# Recognition of nucleoredoxin-like protein 2 by a helical minibinder

The target is nucleoredoxin-like protein 2 from Prymnesiales, or possibly one domain of it.

Target sequence: MSCPVLPNALERADGSKVGQEVLAGKTVMLFFSAEWCPACSTFVPILHTLYDDAKEKGQMLEVIYVSSDNDAAQKDRYMREKHGDWLSVPFGDTEARDTLKKKYGCFAGKEAPSYSGVMRRSGIPSIVIINQAGEELVHMDVDPPTEITRKGDAILDEWAAHRW

Its site combines a helical stretch from P38 to D53, the nearby loop residue W36, and a second segment bearing D143, P144, P145, I148 and T149. Much of this surface is nonpolar, punctuated by threonines and aspartates.

Starting binder: KLSLKEQLKLWAEFWEKAKAEMKKFLKKGYVKKKDFGYDEDDEDDEDSFEFYFYMYNYLKKNASNPNFKKELEKHEKIEKDYLKKLQ

The predicted pose of the binder on its target:
């Protein structure tokens, strides 16, 4: 069973494609970010550590990067140098990236002209946990990551309750 | 390497240093808050990362000004020191 808001093809950091079947049984987190964004650059190490800590705890957390980078080269460099070993929406799948940004209201202020008439709930970085139907379970504006800072590792147990 | 608790402590220290430097720069008067869209009378704005982000971008757009360039270098050093501690 496929999630209607996600593309059929997701991308690993090495560029290889995978289907949505890899998401089964996991907490699925969308990560809205961009390399050019200073708030994103200071946050992504924290998310990387949370991702690694989840693995160590035996929690099935998957992160899907939804890029607001200027081009594919910028996205690829950002993932290679800073991200954990997680998935992304292919940069060239502009329709999929636009759909996700509009549905959850998460996009950079400079992208707002492209989404006229859509309410922007938060900028970047933002994270959104979704279920298999594409329903939002958690939304966090992580500029700054106030709730994560206050809760620390306990946030992982809260996220783990939201598995596909 | 570092635990999440240690990383979050470093992030908080980074942010306090960045805010303090920004506030010192604003007092010098080389830039006005209205230049990047904020009311001069509202001091609470200076505690938000959004305000910091807009000021920083304004300085970058006008980096030919030597005072802006010097300030940008200070913020870059603060950011680099934070990222280096995470190594």
């Amino acid at each position: 069973m496929s999630c209607p808001v996600l593309p059929n093809a997701l991308e690993r950091a090495d560029g290889s494609k995978v289907g949505q079947e890899v998401l089964a049984g996991k907490t699925v987190m969308l990560f809205f970010s961009a390399e050019w964004c200073p708030a994103c650059s200071t946050f992504v190490p924290i998310l990387h550590t949370l991702y690694d800590d989840a693995k160590e705890k035996g929690q099935m957390l998957e992160v899907i990067y939804v890029s607001s980078d200027n081009d594919a080269a910028q996205k690829d460099r950002y993932m290679r140098e800073k991200h954990g070993d997680w998935l992304s929406v292919p940069f060239g799948d502009t329709e999929a990236r636009d759909t996700l940004k509009k549905k959850y209201g998460c996009f950079a202020g400079k992208e707002a002209p492209s989404y006229s008439g859509v309410m922007r709930r938060s900028g970047i970085p933002s994270i959104v946990i979704i279920n298999q139907a594409g329903e939002e379970l958690v939304h966090m504006d992580v500029d700054p990551p106030t709730e994560i800072t206050r809760k620390g590792d306990a946030i992982l147990d809260e996220w783990a309750a939201h598995r596909w | 390497k570092l635990s999440l608790k240690e990383q979050l402590k470093l992030w908080a220290e980074f942010w306090e240093k960045a805010k303090a430097e920004m506030k010192k720069f604003l007092k010098k008067g080389y830039v006005k808050k209205k230049d990047f869209g904020y009311d001069e009378d509202d001091e609470d704005d200076e505690d938000s990362f959004e305000f910091y982000f807009y000021m920083y971008n304004y300085l970058k757009k006008n980096a030919s000004n030597p005072n802006f360039k010097k300030e940008l270098e200070k913020h870059e050093k603060i950011e680099k020191d934070y990222l280096k501690k995470l190594q």

All structures and outcomes here are computed predictions, unverified by measurement. Each mutant is built on the best design so far, the incumbent, and compared with it. Edits always refer to the binder.

## 1. E79Y/L83A

In binder helix 4, E79 grazes target S41 and T42, and L83 grazes target S41 and P45. Predicted affinity falls relative to the incumbent. The mutant has no reliable pose, and such faint original contacts do little to explain why.

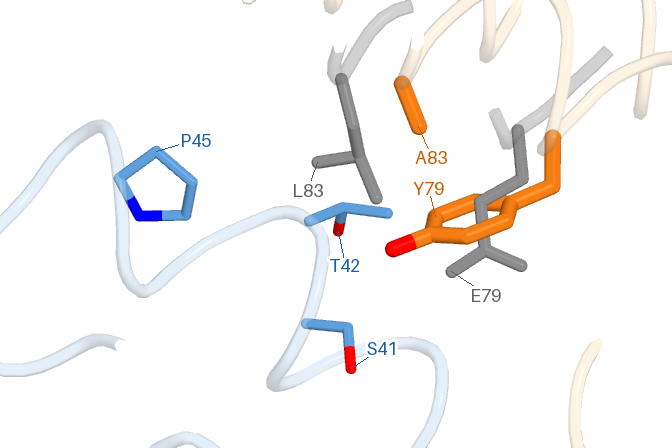
E79Y/L83A beside target S41, T42 and P45, with old side chains gray, new ones orange and target residues blue. The close-ups each come from a single predicted structure, whose polar contacts are dashed; the description keeps to bonds found in a majority of the models.

## 2. W11Y/G37D/F49N/H75L

Binder W11, in helix 1, rests on target T42, I46, P144 and P145, and binder F49, in helix 3, on target A39 and D143. The other edited residues make no lasting contact. The mutant is predicted to bind about as strongly as the incumbent, which stays.

The pose shifts. Y11 keeps target I46 and both prolines but loses T42, N49 disengages, and binder L8 leaves target I148. Tyrosine seems a passable aromatic substitute in this setting.

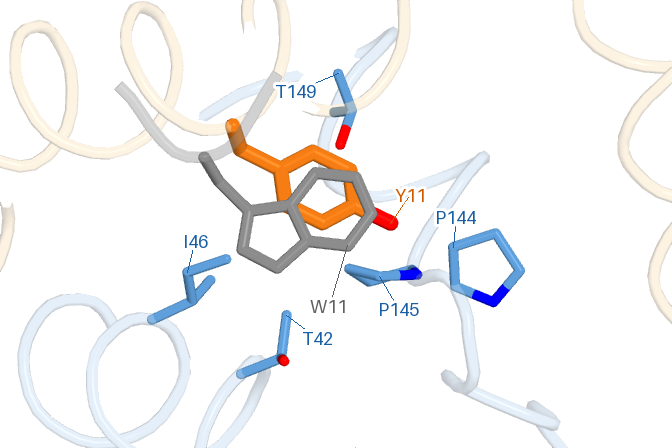
W11Y among target T42, I46, P144 and P145.

## 3. L4F/Q7R/E79L/Y82L

In binder helix 1, L4 lies against target T49, L50, G152 and D153, while Q7 hydrogen-bonds to T49. Binder Y82, in helix 4, packs against target T42 and bonds to its backbone, near the lightly touching E79. With these edits, affinity is expected to decrease.

No dependable pose emerges. Bulkier residues at 4 and 7 may fit poorly, and leucine cannot replace the tyrosine's hydrogen bond, but the effects are inseparable.

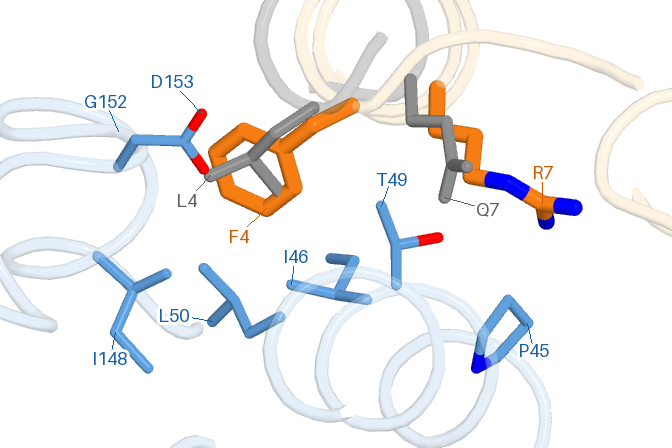
L4F/Q7R near target T49, L50, G152 and D153.

## 4. L2K/L8M/W11Q/E79D

Binder L8 meets target I46, I148 and T149, beside the patch under W11. Binder L2 has no stable contact and E79 only a slight one. With these edits in place, the modelled binder holds the target more loosely.

Its placement is uncertain. Exchanging a broad indole ring for polar glutamine plausibly leaves the nonpolar patch poorly covered, although the other edits may contribute.

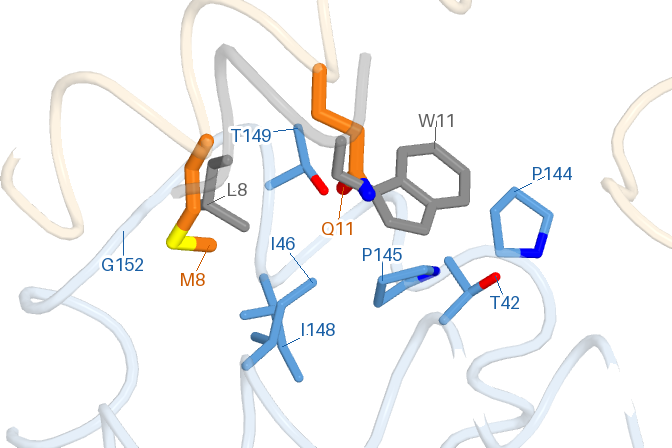
W11Q/L8M near target I46, P144, P145 and I148.

## 5. Q7S/E79S

Binder Q7 both packs against and hydrogen-bonds to target T49, while binder E79 skims target S41 and T42. By prediction, this mutant may well bind less tightly than the incumbent. It finds no convincing pose. Serine can form hydrogen bonds, but may be too short to span the gap that glutamine bridges.

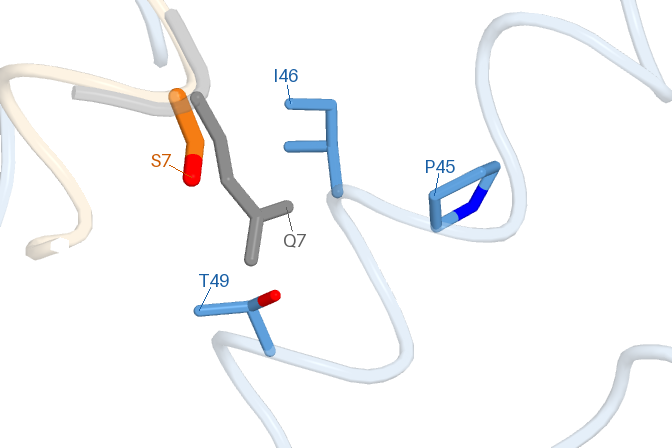
Q7S near target P45, I46 and T49.

## 6. Y30H/F49P/F53N/Y82S

In binder helix 3, F49 covers target A39 and D143, and F53 covers target W36 and P38. Binder Y82 bonds to the target's T42 backbone, while loop residue Y30 makes no regular contact. Predicted affinity rises, and the mutant becomes the incumbent.

P49 packs against target D143, N53 brushes the surface around target P38 and D143, and S82 only grazes T42. Binder Q7 gains target I46 and a bond to the P45 backbone, though it stops packing on T49; binder L8 gains target P145. Smaller side chains may let helix 1 settle differently, but no single edit can be credited.

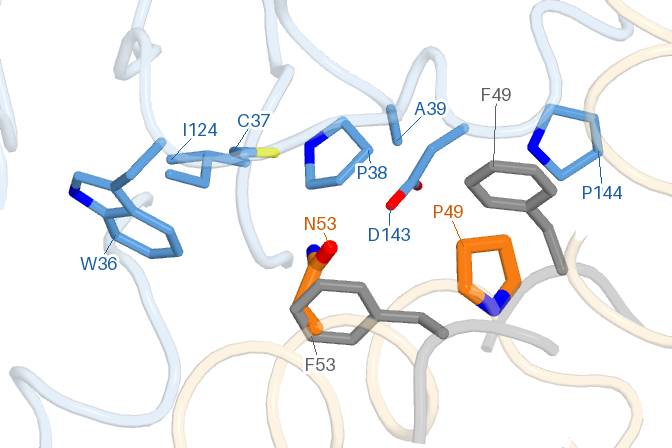
F49P/F53N near target W36, P38, A39 and D143.

## 7. E50W/Y52M

In binder helix 3, E50 forms a salt bridge with target R120 and a hydrogen bond to the target's G109 backbone. Binder Y52 leans on target P38. The mutant is predicted to bind far less strongly than the incumbent.

No trustworthy pose remains. Tryptophan cannot pair with arginine as a carboxylate does, which is a likely cost, and losing the ring against proline may add to it.

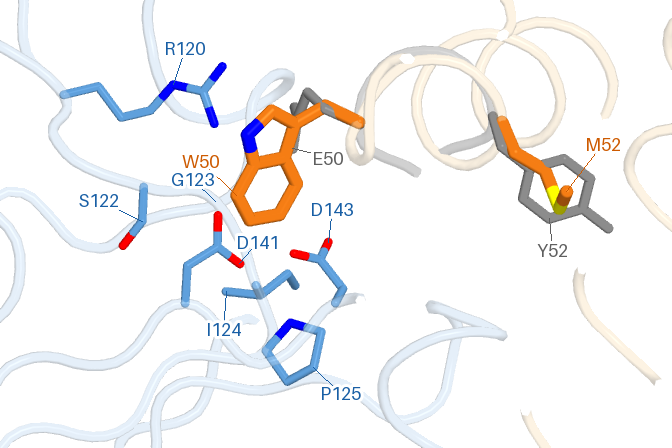
E50W/Y52M overlaid on the incumbent's pose, near target R120, I124 and D143.

## 8. N57L/S82Y

Binder N57, in helix 3, lies against target W36, and binder S82 just reaches target T42. With these edits, affinity is expected to increase, and both are carried forward.

L57 keeps the W36 contact, and the restored Y82 again packs against T42 and bonds to its backbone. Binder N53 and Y54 gain bonds to the backbones of target A39 and K110 respectively, while binder Q7 loses its recent contacts. Leucine probably suits the indole surface better than an amide does, though the tyrosine could equally account for the gain.

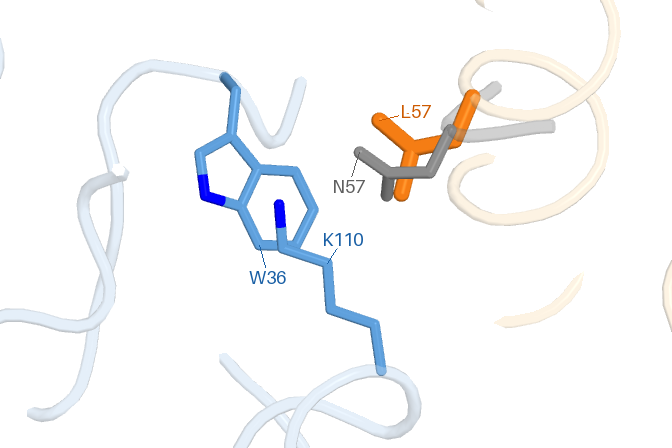
N57L beside target W36 and K110.

## 9. L57W/Y82E

Binder L57 sits on target W36, and binder Y82 on target T42 and its backbone. Once both are replaced, the modelled binder holds the target much more loosely, with no settled pose. Tryptophan may crowd W36, while glutamate brings a charge to the T42 contact and cannot donate a hydrogen bond.

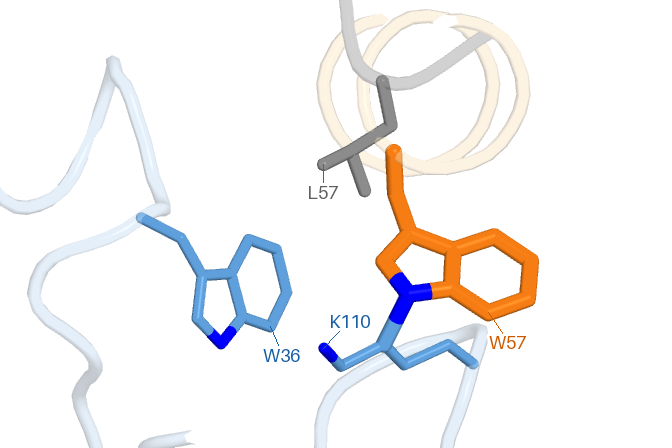
L57W beside target W36 and K110.

## 10. F14Q/E71Q

Binder F14, in helix 1, packs against target T42; binder E71, in helix 4, has no persistent contact. The prediction is that this mutant may well bind far more tightly, and it becomes the incumbent.

Q14 only skims T42, and Q71 stays off the target. Binder N53 now hydrogen-bonds to target D143 instead of the A39 backbone. Binder Y52 leaves target P38, and binder Y54 loses a bond to the target's G109 backbone. The edited residues' own contacts do not explain so large a gain, which may be indirect.

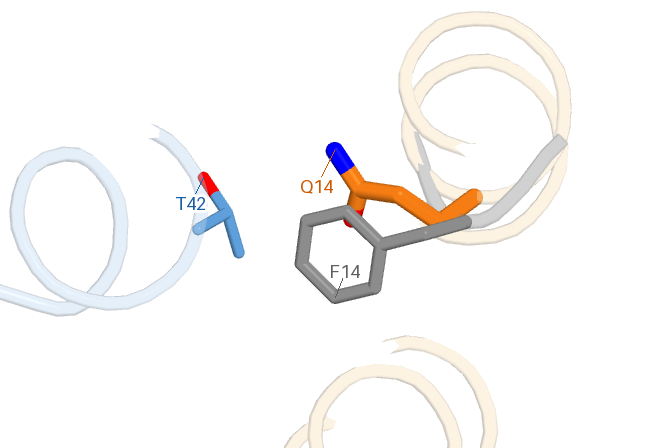
F14Q beside target T42.

## 11. H30Y/P49L

Binder H30 has no stable contact, and binder P49 rests against target D143. Predicted affinity falls relative to the incumbent.

Y30 remains uninvolved, while L49 adds target A39. Binder Q14 and E79 pack against target T42, but binder L8 loses target T149. The larger residue at 49 may disturb the seating of helix 1, although the loop edit cannot be excluded.

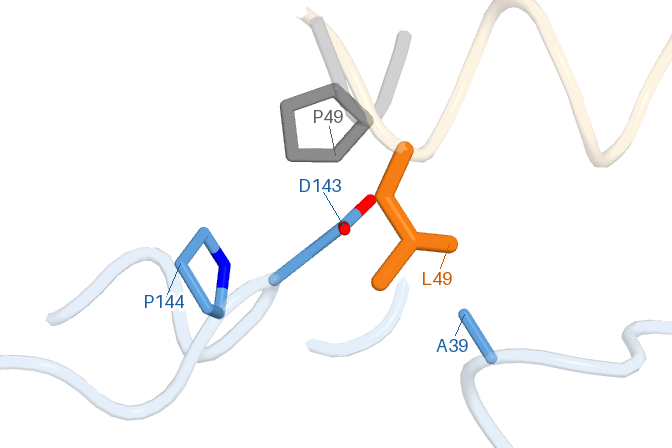
P49L near target A39, D143 and P144.

## 12. W11F/Y82Q

Binder W11 now hydrogen-bonds to target T42 as well as covering the nonpolar patch, and binder Y82 bonds to the T42 backbone. The mutant is predicted to bind far less strongly than the incumbent. Its pose is unresolved. Phenylalanine lacks the indole NH and glutamine lacks a ring, so both grips on T42 may weaken together.

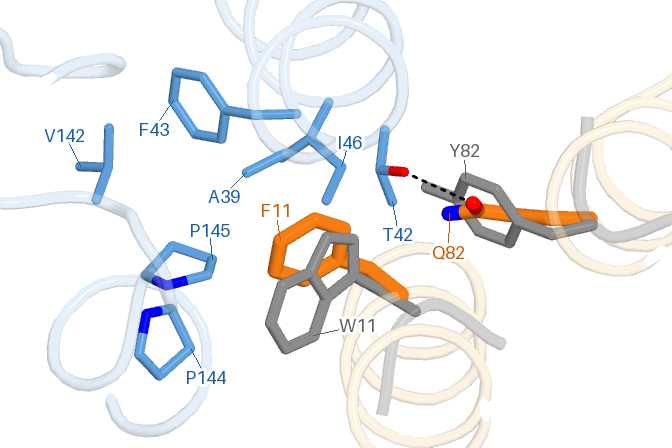
W11F/Y82Q around target T42, I46, P144 and P145.

## 13. L4Q/Q7T/Q14T/E79H

Binder L4 covers target T49, L50, G152 and D153, and binder Q7 bonds to T49. Binder Q14 and E79 graze target T42, the latter also P38 and S41. With these edits, affinity is expected to decrease sharply.

No credible pose is found. A polar residue at 4 and a shorter one at 7 could loosen this end of helix 1, and threonines also favor helices less.

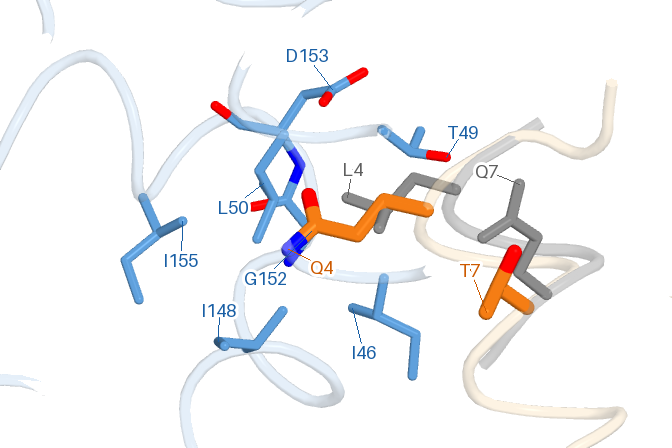
L4Q/Q7T overlaid on the incumbent's pose, near target T49, L50, G152 and D153.

## 14. Q7V/W11F

Binder Q7 and W11 each combine packing with a hydrogen bond, to target T49 and T42 respectively. With both edits in place, the modelled binder holds the target much more loosely.

V7 lies against target P45 and I46 instead. F11 keeps target T42, I46 and P145 but loses P144. Both hydrogen bonds disappear, and extra packing by binder Q14, P49 and E79 apparently fails to compensate.

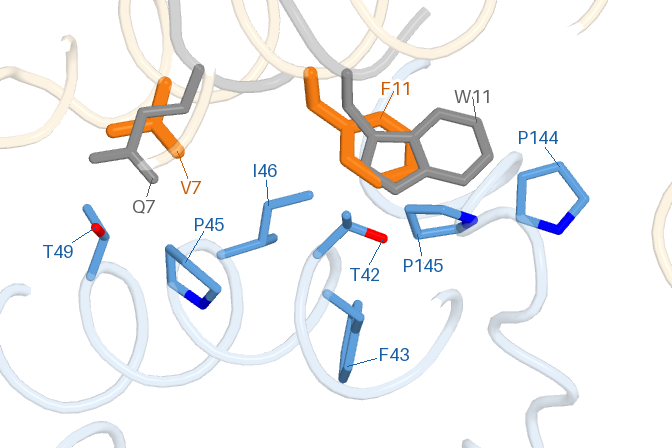
W11F/Q7V near target T42, P45, I46 and T49.

## 15. W11N/L86I

Binder W11 spans target T42, I46, P144 and P145, while binder L86, in helix 4, meets target P45. By prediction, this mutant may well bind far less tightly than the incumbent.

I86 preserves its contact. N11 bonds to the target's T42 backbone and retains I46 and P145, leaving P144 to binder W15 and P49. A hydrogen bond seems insufficient here without a broad ring.

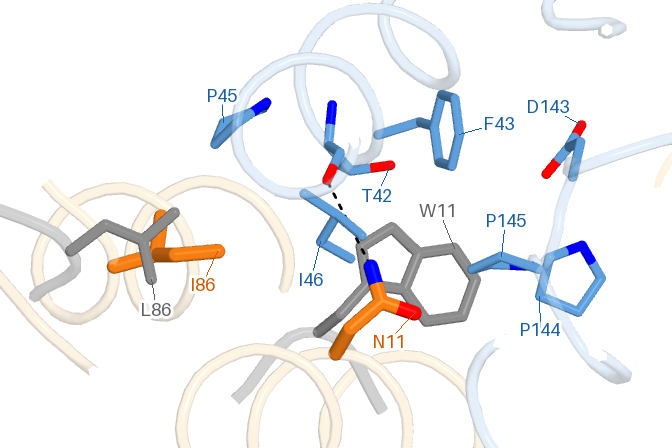
W11N/L86I near target T42, P45, I46 and P145.

## 16. K17E/N53Y

Binder K17, in helix 1, makes no lasting contact, whereas binder N53 hydrogen-bonds to target D143. Predicted affinity falls steeply.

E17 stays clear of the target. Y53 merely brushes D143, and binder P49 loses that residue too, although binder E79 gains packing on target T42. Tyrosine is probably too large to reproduce the amide's bond, but the charge reversal at 17 may also matter.

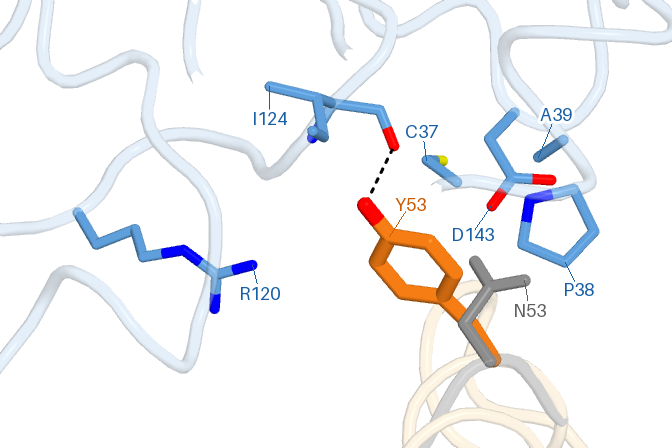
N53Y near target P38, A39 and D143.

## 17. K60E/E79K

Binder K60, in helix 3, grazes target W36, and binder E79 grazes target P38, S41 and T42. The mutant is predicted to bind far less strongly than the incumbent.

E60 loses contact, while K79 packs against T42. Binder P49 gains target P144, and binder Y54 bonds to target R120. These contacts do not explain the large loss; altered electrostatics is one possibility.

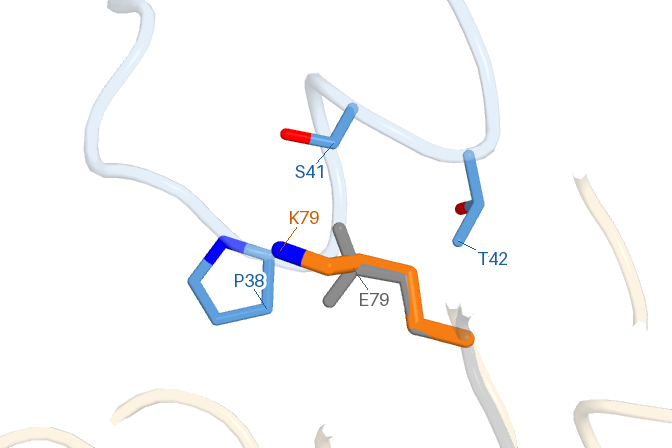
E79K near target P38, S41 and T42.

## What the target favors

The best design is mutant 10, predicted to bind far better than the start, with a confidently modelled interface. It carries F14Q/Y30H/F49P/F53N/N57L/E71Q.

Final binder: KLSLKEQLKLWAEQWEKAKAEMKKFLKKGHVKKKDFGYDEDDEDDEDSPEFYNYMYLYLKKNASNPNFKKQLEKHEKIEKDYLKKLQ

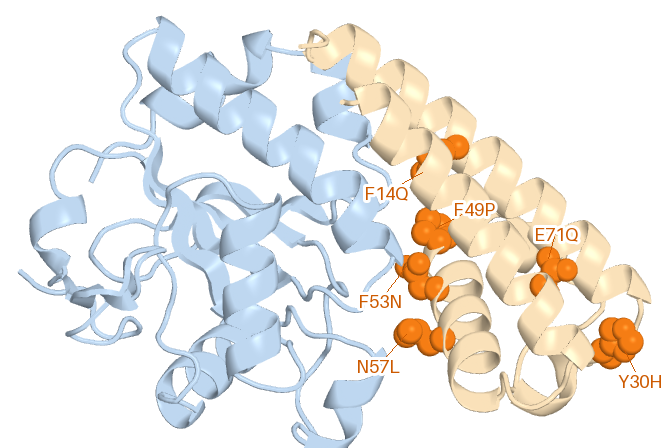
The final complex, with the target pale blue, the binder pale orange and side chains that differ from the start as orange spheres.

Because edits always came in groups, preferences at single positions remain inferences. In binder helix 1, the predictions favor leucines at 4 and 8 against the surface around target L50, I46 and I148, and glutamine at 7 to reach target T49. Position 11 appears to need a broad ring with a hydrogen-bond donor: tryptophan serves, and tyrosine was tolerated in an earlier background.

In binder helix 3, they favor compact P49 and hydrogen-bonding N53 at target D143, acidic E50 for target R120, Y56 on target P38, and L57 on target W36. In helix 4, binder Y82 engages target T42 and binder L86 covers target P45, although serine at 82 also appeared in an improved design.

The predictions discourage small polar or donor-free residues at 11, shortening Q7, adding bulk at 49, 53 or 57, and removing the charge at 50. Every mutant that replaced binder E79 also fared worse, so even this lightly touching residue is best kept.